# Shaping a minibinder for a stage 0 sporulation protein A homolog

The target is a stage 0 sporulation protein A homolog from Eubacteriales.

Target sequence: MSFNSEELEKVKILVVDDHLLFAEGTVALLSFEPRILVVGIAKNGISCLDFFSKTEIDVVLLDIQLPDICGTDLIDEIKKVQPKVKILMMTGHNPKGYVTKSLSKGANGFLLKECSVKELIQGILTVYDGEVYLSQGLENLLQSKNNDNNVHIPVNYEKKPCNLLTPREIEIIELVSQGFRSKEIALVTGINVRTVDFHVRNIFLKLKVNTRLEAVLRYKDEGFSNC

Starting binder sequence: SSKTLFEQLASHIERLLYLTEYNPDDKEEMDEVFNEIIDILEENEVDRENIEFLVDAFDEGMFLSTFIILFGIIFRHDQ

A model of the two together, with the target as the first chain:
């Protein structure tokens, strides 16, 4: 490969996440994509804004939960310093209310930490190009957001009664609803942890949800827990 | 061996990436590959708390988090 202006076309990324191992892992993972250059890590809102005051950033990967400020509230402050920056939000938790709020404040995309490695890279490049990116599973929220602000994963309750889940899946979701994590469920049930994870994934697919909290809420609210 | 942790894990990472992208329902093979990854991390004396963090992410099906955490572990170890 000849030396030319390709380095001038790299997408400059700031990673904003207070979980240092995770932030470092994000940098390491992105280092395999030649179109991306991670220029730093900021662990809180204050250091994030300091970074923006000193360095031009093309895309920021912005975690919602920061120790000094909610990531969605940081969007306004970032845009005051660098109005052209693209903001890609990240969360590992219930996205309820955050997607709409982030987009209304000028965020360009929203990723779930459950998404694939390909989705992370695609998300960065998509928002850099000026388009909106939402993780698979969040697109349904945009399709239904005109109705209300609640997080809504469409479930055809009338078409699939309480037998939508298998007896094993019902056993698993009941334990999840009691706060048991996969390792604890494996211990209680005597089945392999990976098998528990397989059942949890199938439950998520059948209930059309993306998080454990959503699954529990859907299960309890739709009357599945009495089956 | 004088191999870096990344060099020891490269083929496992490639296989796990393939499985999570194209065959995510093949839980038996994913479990086997992941357990081999854990064995290698333990042989390299990786901090037990970081291994537990990795295992928790994998157990919950958080595949992006799994790979991010794994690369964080490798990066710290191979510095």
């Amino acid at each position: 490969m000849s030396f030319n202006s390709e380095e001038l076309e790299k997408v400059k990324i700031l990673v904003v996440d207070d979980h240092l191992l995770f932030a470092e892992g994000t940098v390491a993972l992105l280092s395999f994509e030649p179109r991306i250059l991670v220029v730093g890590i900021a662990k809180n809102g204050i250091s994030c804004l300091d970074f923006f005051s000193k360095t031009e950033i093309d895309v920021v990967l912005l975690d919602i939960q920061l120790p000094d400020i909610c990531g969605t509230d940081l969007i306004d402050e970032i845009k005051k310093v660098q109005p052209k920056v693209k903001i890609l939000m990240m969360t590992g938790h219930n996205p309820k209310g955050y997607v709409t709020k982030s987009l209304s404040k000028g965020a360009n995309g929203f990723l779930l930490k459950e998404c694939s490695v390909k989705e992370l890279i695609q998300g960065i490049l998509t928002v850099y190009d000026g388009e909106v990116y939402l993780s698979q599973g969040l697109e349904n929220l945009l399709q239904s957001k005109n109705n209300d602000n609640n997080v809504h994963i469409p479930v055809n309750y009338e078409k699939k009664p309480c037998n939508l889940l298998t007896p094993r899946e019902i056993e698993i979701i009941e334990l999840v609803s009691q706060g048991f994590r996969s390792k604890e469920i494996a211990l209680v049930t005597g089945i392999n942890v990976r098998t528990v994870d397989f059942h949890v994934r199938n439950i998520f697919l059948k209930l059309k949800v993306n998080t454990r909290l959503e699954a529990v809420l859907r299960y309890k609210d739709e009357g599945f827990s009495n089956c | 061996s004088s191999k870096t942790l990344f060099e020891q894990l490269a083929s496992h990472i490639e296989r796990l990436l393939y499985l999570t992208e194209y065959n995510p329902d093949d839980k038996e093979e994913m479990d086997e590959v992941f357990n081999e990854i854990i064995d290698i991390l333990e042989e390299n004396e990786v901090d037990r708390e970081n291994i537990e963090f990795l295992v928790d992410a994998f157990d919950e099906g958080m595949f992006l988090s799994t790979f991010i955490i794994l690369f964080g572990i490798i990066f710290r170890h191979d510095q």

All structures and outcomes here are computed predictions, not experimental measurements.

## Binder helices 1, 2 and 4 and the loop before helix 4

Binder E21 rests against target K118, while binder K27 has no steady partner. What happens to binding with E21G and K27A?

It is predicted to weaken, so both mutations are dropped. G21 loses its contact, A27 meets target V193, and the binder shifts position. Glycine may also destabilize helix 1.

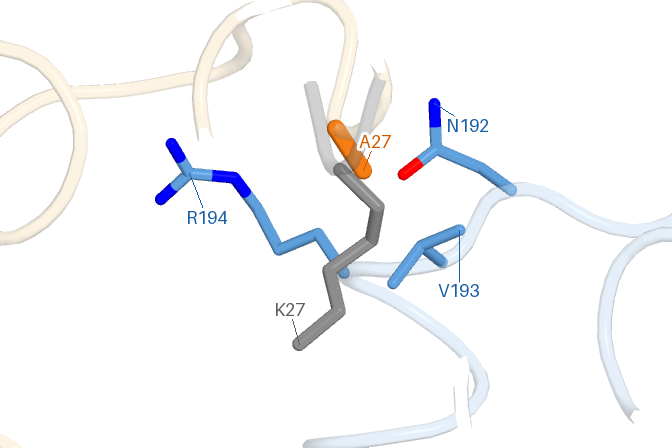
K27A near target N192, V193 and R194, with the old binder laid onto the new pose (old side chain gray, new orange, target blue). These views use one predicted model apiece and draw its polar contacts as dashes; the text counts only contacts that most of the models share.

Binder I38 has no lasting contact, and F71 lies against target L29 and F32. Would I38L and F71M make the binder better?

Probably, yes: predicted binding improves, and both enter the working design. L38 grazes target R194, while M71 adds target G25 and A28, perhaps through its flexibility. Helix 3 also gains contacts with target T195 and F198. Neither mutation can take sole credit.

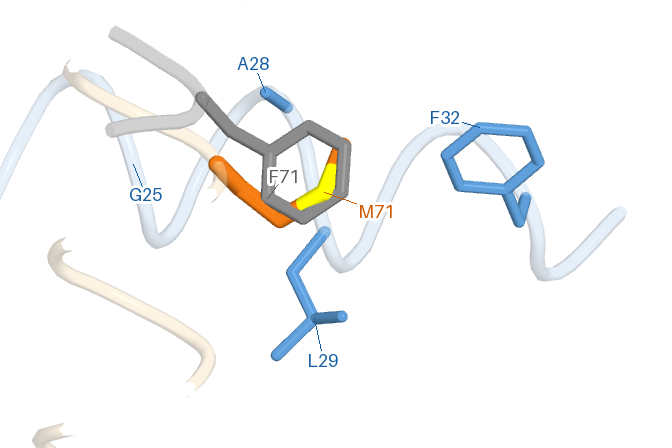
F71M beside target G25, A28, L29 and F32.

Binder loop residue M62 touches target G92, K113 and E114, and I69 brushes target L21 and F22. What is the net effect of M62E and I69F?

A predicted gain in binding, so both are kept. F69 covers target H19, L21 and F22, plausibly burying more nonpolar surface. E62 stays against target K113 and E114, despite sharing the latter's charge.

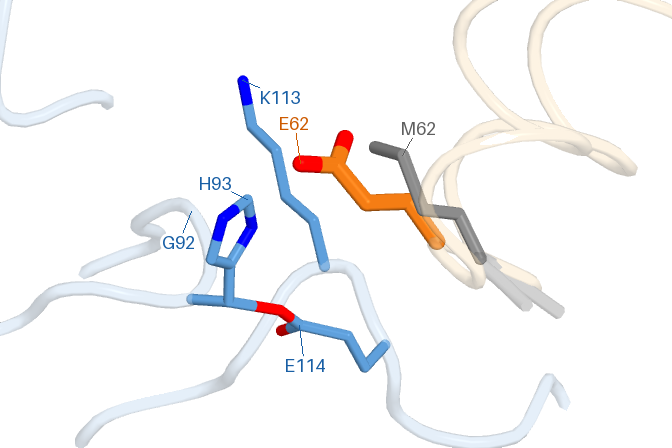
M62E beside target G92, H93, K113 and E114.

Binder D39 forms a salt bridge with target R194, and F67 touches target V117. Do D39Y and F67Y weaken binding?

Yes, in the prediction, and neither is kept. Y67 retains its partner, but Y39 has none, and binder D31, F34 and N35 lose contacts. Removing the charge pair may loosen helix 2.

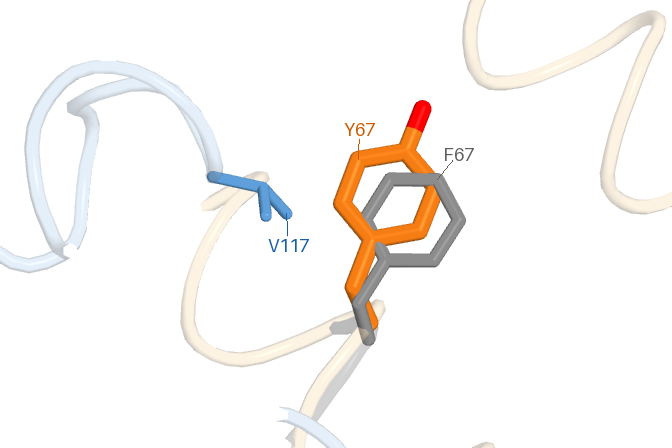
F67Y beside target V117.

## The polar face of helix 3 and the nonpolar face of helix 4

Binder D59 touches target I191 and hydrogen-bonds to target H199; F69 covers target H19, L21 and F22. Suppose D59E and F69Y are introduced: what happens?

Little change is predicted, and the working design stands. Y69 keeps the same partners. The longer E59 adds a salt bridge to target R168 and a hydrogen bond to target T195, so extra contacts need not mean a better design.

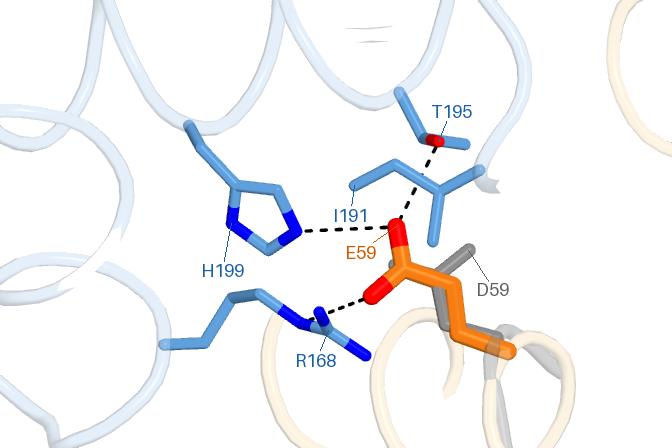
D59E among target R168, I191, T195 and H199.

Binder E52 touches target F198 and pairs with target K206, but sits near target E169. F67 touches target V117. If the working design acquires E52S and F67I, which way does binding move?

Upward, by prediction, and both are carried forward. S52 hydrogen-bonds to target N202, I67 keeps its partner, and binder E21 regains target K118. Relief from repulsion between the glutamates may outweigh the lost salt bridge.

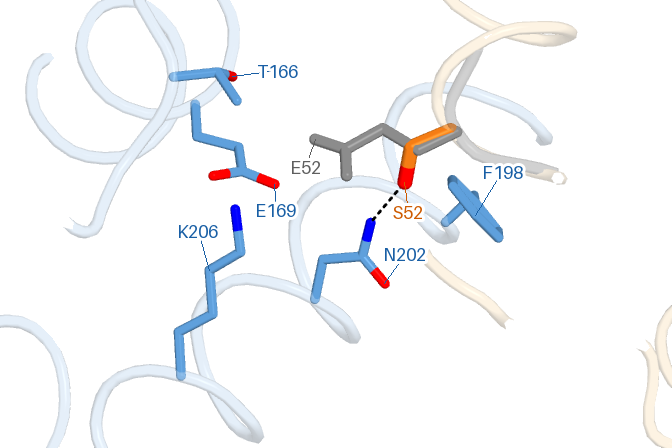
E52S among target T166, E169, F198, N202 and K206.

Binder R48 lies along target F198, R201 and L205 and hydrogen-bonds to target N202. R76 touches target L21 and pairs with target E24. What happens if we go with R48F and R76E?

Predicted binding gets weaker, and both are discarded. F48 still packs but cannot make the hydrogen bond, and S52 also loses its bond to target N202. E76 turns attraction to target E24 into repulsion. Either mutation could explain the loss.

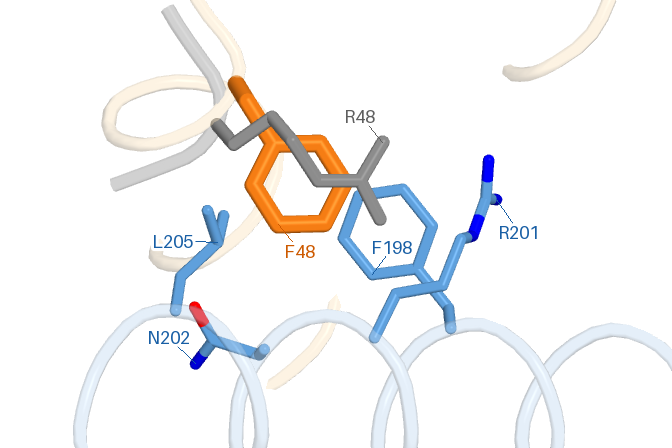
R48F beside target F198, R201, N202 and L205.

## Binder helix 4 and its neighboring helices

Binder F69 covers target H19, L21 and F22, while M71 spans target G25, A28, L29 and F32. Would the reversions F69I and M71F improve the binder?

Probably not; predicted binding looks unchanged, and neither is adopted. I69 loses target H19, and F71 loses target A28. This hints that I38L and M62E matter in the earlier gains, though neither is tested alone.

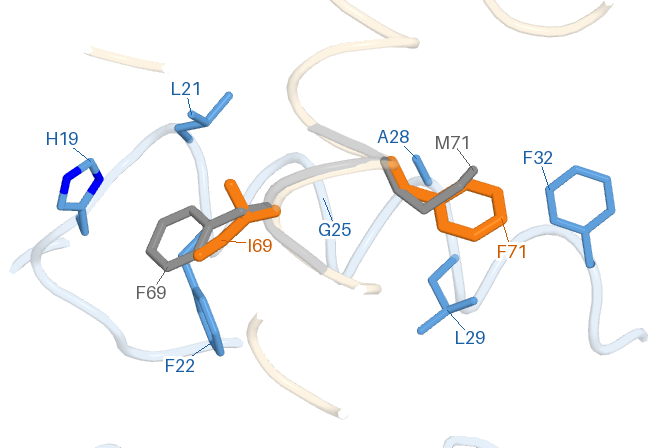
M71F and F69I along target H19, L21, F22, G25, A28, L29 and F32.

Binder L17 touches target V117, and F63 shares a backbone hydrogen bond with target K113. What is the net effect of L17I and F63N?

None is predicted, so the working design stays. I17 keeps its contact, while N63 only skims target K113, E114 and C115. The ring at binder position 63 appears dispensable.

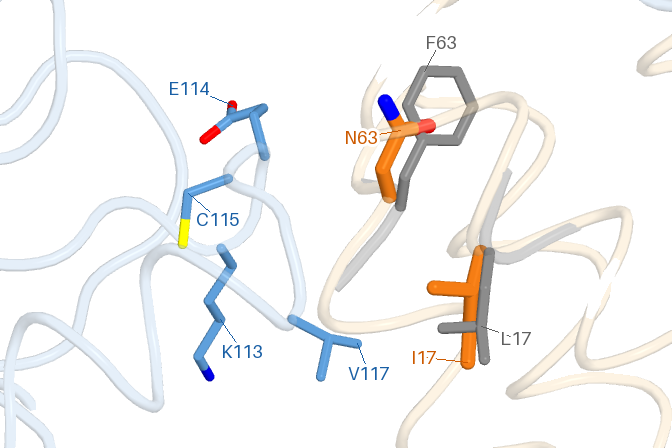
F63N and L17I near target K113, E114, C115 and V117.

Binder F6 leans on target F32, and N50 on target L21. Do F6L and N50V weaken binding?

Yes, modelled binding falls, and both are dropped. L6 has no steady contact, and V50 only grazes its partner. Leucine may lack the reach of the aromatic ring, though either mutation could be responsible.

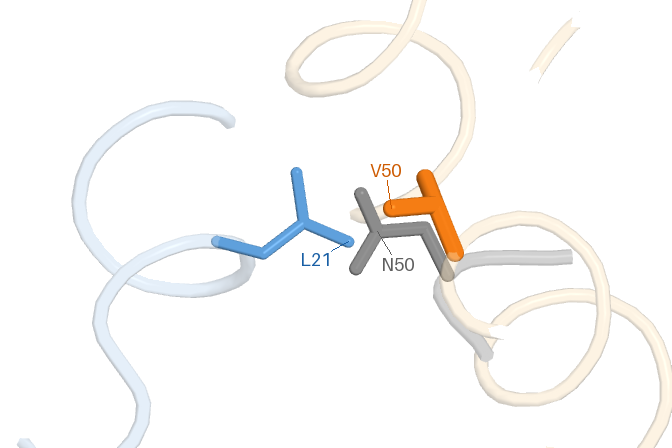
N50V beside target L21.

Binder M71 spans target G25, A28, L29 and F32, and G72 lightly meets target L21 and G25. Suppose M71Y and G72S are introduced: what follows?

Binding is expected to weaken, so neither stays. Y71 holds only target L29 and F32, and S72 hydrogen-bonds to the backbone of target L21. Binder F6 and I73 lose contacts, suggesting that added bulk disturbs the fit.

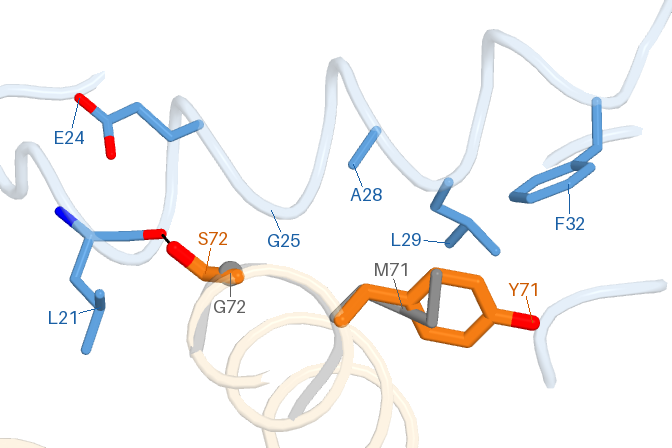
M71Y and G72S facing target L21, E24, G25, A28, L29 and F32.

Binder L17 touches target V117, and F69 covers target H19, L21 and F22. With L17Q and F69I, which direction does binding move?

The prediction stays flat, and the pair is set aside. Q17 keeps its contact, while I69 retains only target F22. New packing by binder T20 and F53 may compensate.

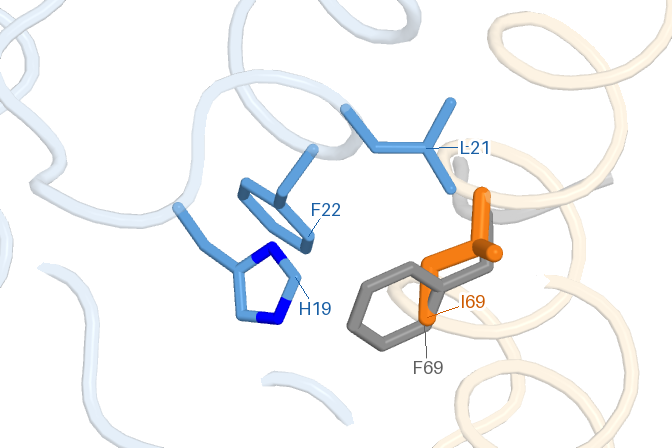
F69I beside target H19, L21 and F22.

## The target surface around R168 and residues 191 to 205

Binder N35 hydrogen-bonds to target N192 and touches target R194; F69 again covers target H19, L21 and F22. What happens with N35H and F69I?

Predicted binding is roughly unchanged, and neither is kept. H35 hydrogen-bonds to target T195, while I69 touches only target F22. Binder D31 and F34 lose contacts, possibly offsetting the new bonds.

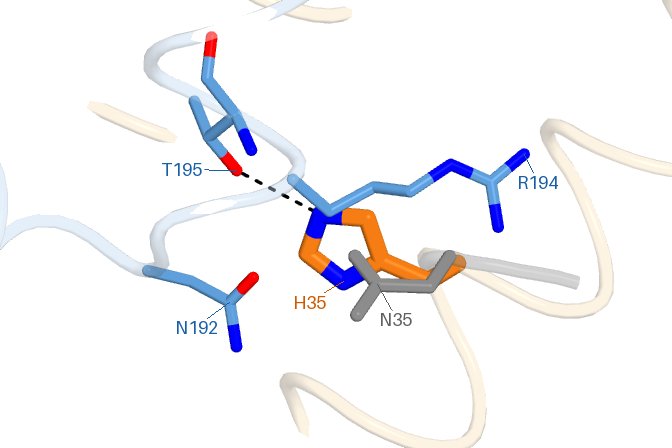
N35H beside target N192, R194 and T195.

Binder N50 touches target L21. D59 now pairs with target R168, touches target I191 and hydrogen-bonds to target T195 and H199. Would N50H and D59E make the binder better?

Probably not; the prediction is about the same, and the working design remains. Both new residues keep those partners, suggesting that either acid suits position 59.

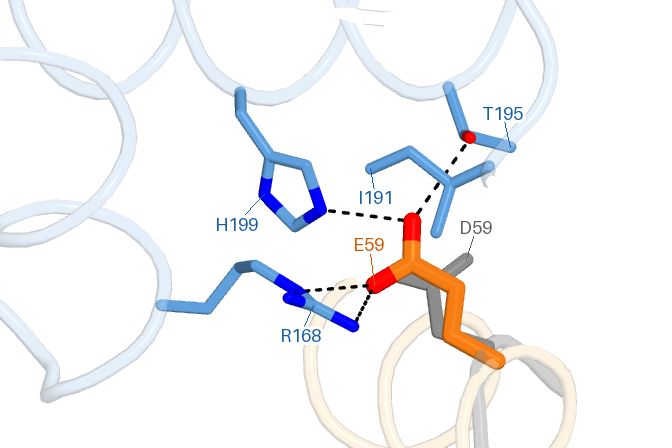
D59E facing target R168, I191, T195 and H199.

Binder D59 holds that same polar network, and M71 spans target G25, A28, L29 and F32. What is the net effect of D59Y and M71W?

A large loss in predicted binding, so both are rejected. Y59 keeps a hydrogen bond to target T195 but forfeits the salt bridge and the bond to target H199. W71 loses target G25 and A28. Lost charge and excess bulk may both contribute.

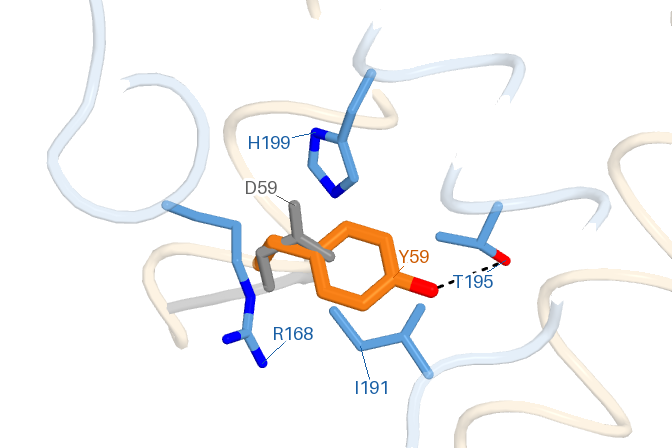
D59Y among target R168, I191, T195 and H199.

Binder R48 contacts target F198, R201, N202 and L205, and F63 bonds to the backbone of target K113. Do R48K and F63V weaken binding?

No, predicted binding looks unaffected, though neither is adopted. V63 preserves the backbone bond, which needs no particular side chain. K48 loses its packing and hydrogen bond, hinting that R76E is the costlier half of the earlier pairing with R48F.

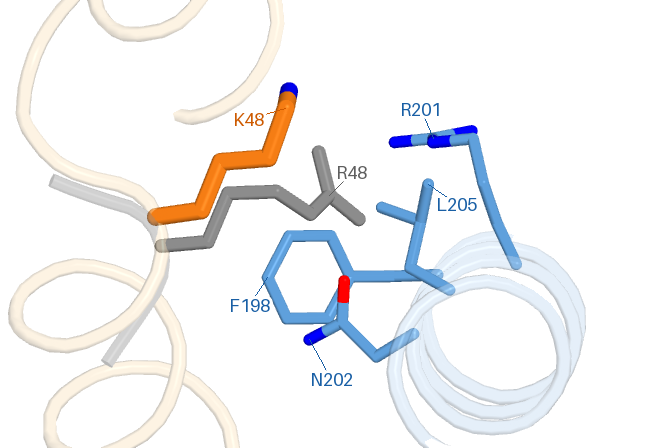
R48K beside target F198, R201, N202 and L205.

## The binder loop facing target H93 and K113

Binder N35 contacts target N192 and R194. E62 now hydrogen-bonds to target H93 and touches target K113 and E114. Suppose N35S and E62L are introduced: what happens?

Binding is predicted to weaken, and both are dropped. S35 preserves its contacts, whereas L62 packs against target G92, K113 and E114 without the hydrogen bond. That missing bond is a plausible cause.

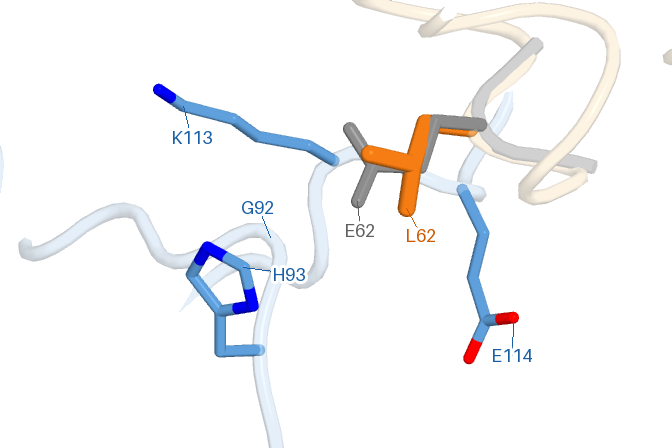
E62L beside target G92, H93, K113 and E114.

Binder N50 touches target L21, and E62 meets target H93, K113 and E114. If the working design acquires N50Q and E62R, where does binding go?

Downward, in the prediction, so neither is kept. Q50 holds its contact, but R62 touches only target G92 and K113. Binder D59 and E60 lose their salt bridges to target R168, suggesting that the charge reversal unsettles the neighboring polar network.

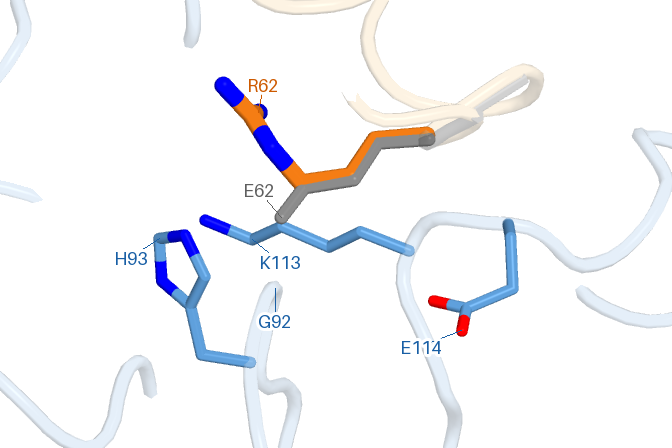
E62R beside target G92, H93, K113 and E114.

## The whole interface

The best design carries I38L, E52S, M62E, F67I, I69F and F71M. It is predicted to bind far better than the start, and its interface is modelled with confidence.

Final binder sequence: SSKTLFEQLASHIERLLYLTEYNPDDKEEMDEVFNEILDILEENEVDRENISFLVDAFDEGEFLSTIIFLMGIIFRHDQ

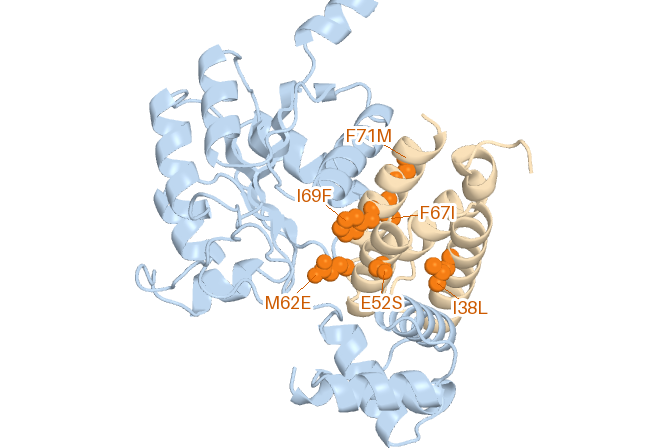
The final complex, with the target pale blue, the binder pale orange and side chains that differ from the start as orange spheres.

The predictions favor a nonpolar face on binder helix 4. L64 and I67 meet target V117, while I68, F69 and M71 cover the target from H19 to F32, helped by binder F6. Binder residues 63 to 65 add backbone hydrogen bonds to target K113 and C115. Binder positions 17, 63 and 69 tolerate several side chains, and position 71 accepts methionine or phenylalanine.

Around this core, they favor acids at binder 39 and 59 for target R194 and R168, glutamate at 62 for target H93, and arginine at 76 for target E24. A small polar residue at binder 52 suits target N202, while binder L38, I51 and V55 pack around target F198.

Because the mutations come in pairs, individual roles remain inferences. The predictions argue against replacing those acids with uncharged residues, reversing the charge at binder 62 or 76, trimming binder F6 or E21, and crowding binder positions 71 and 72.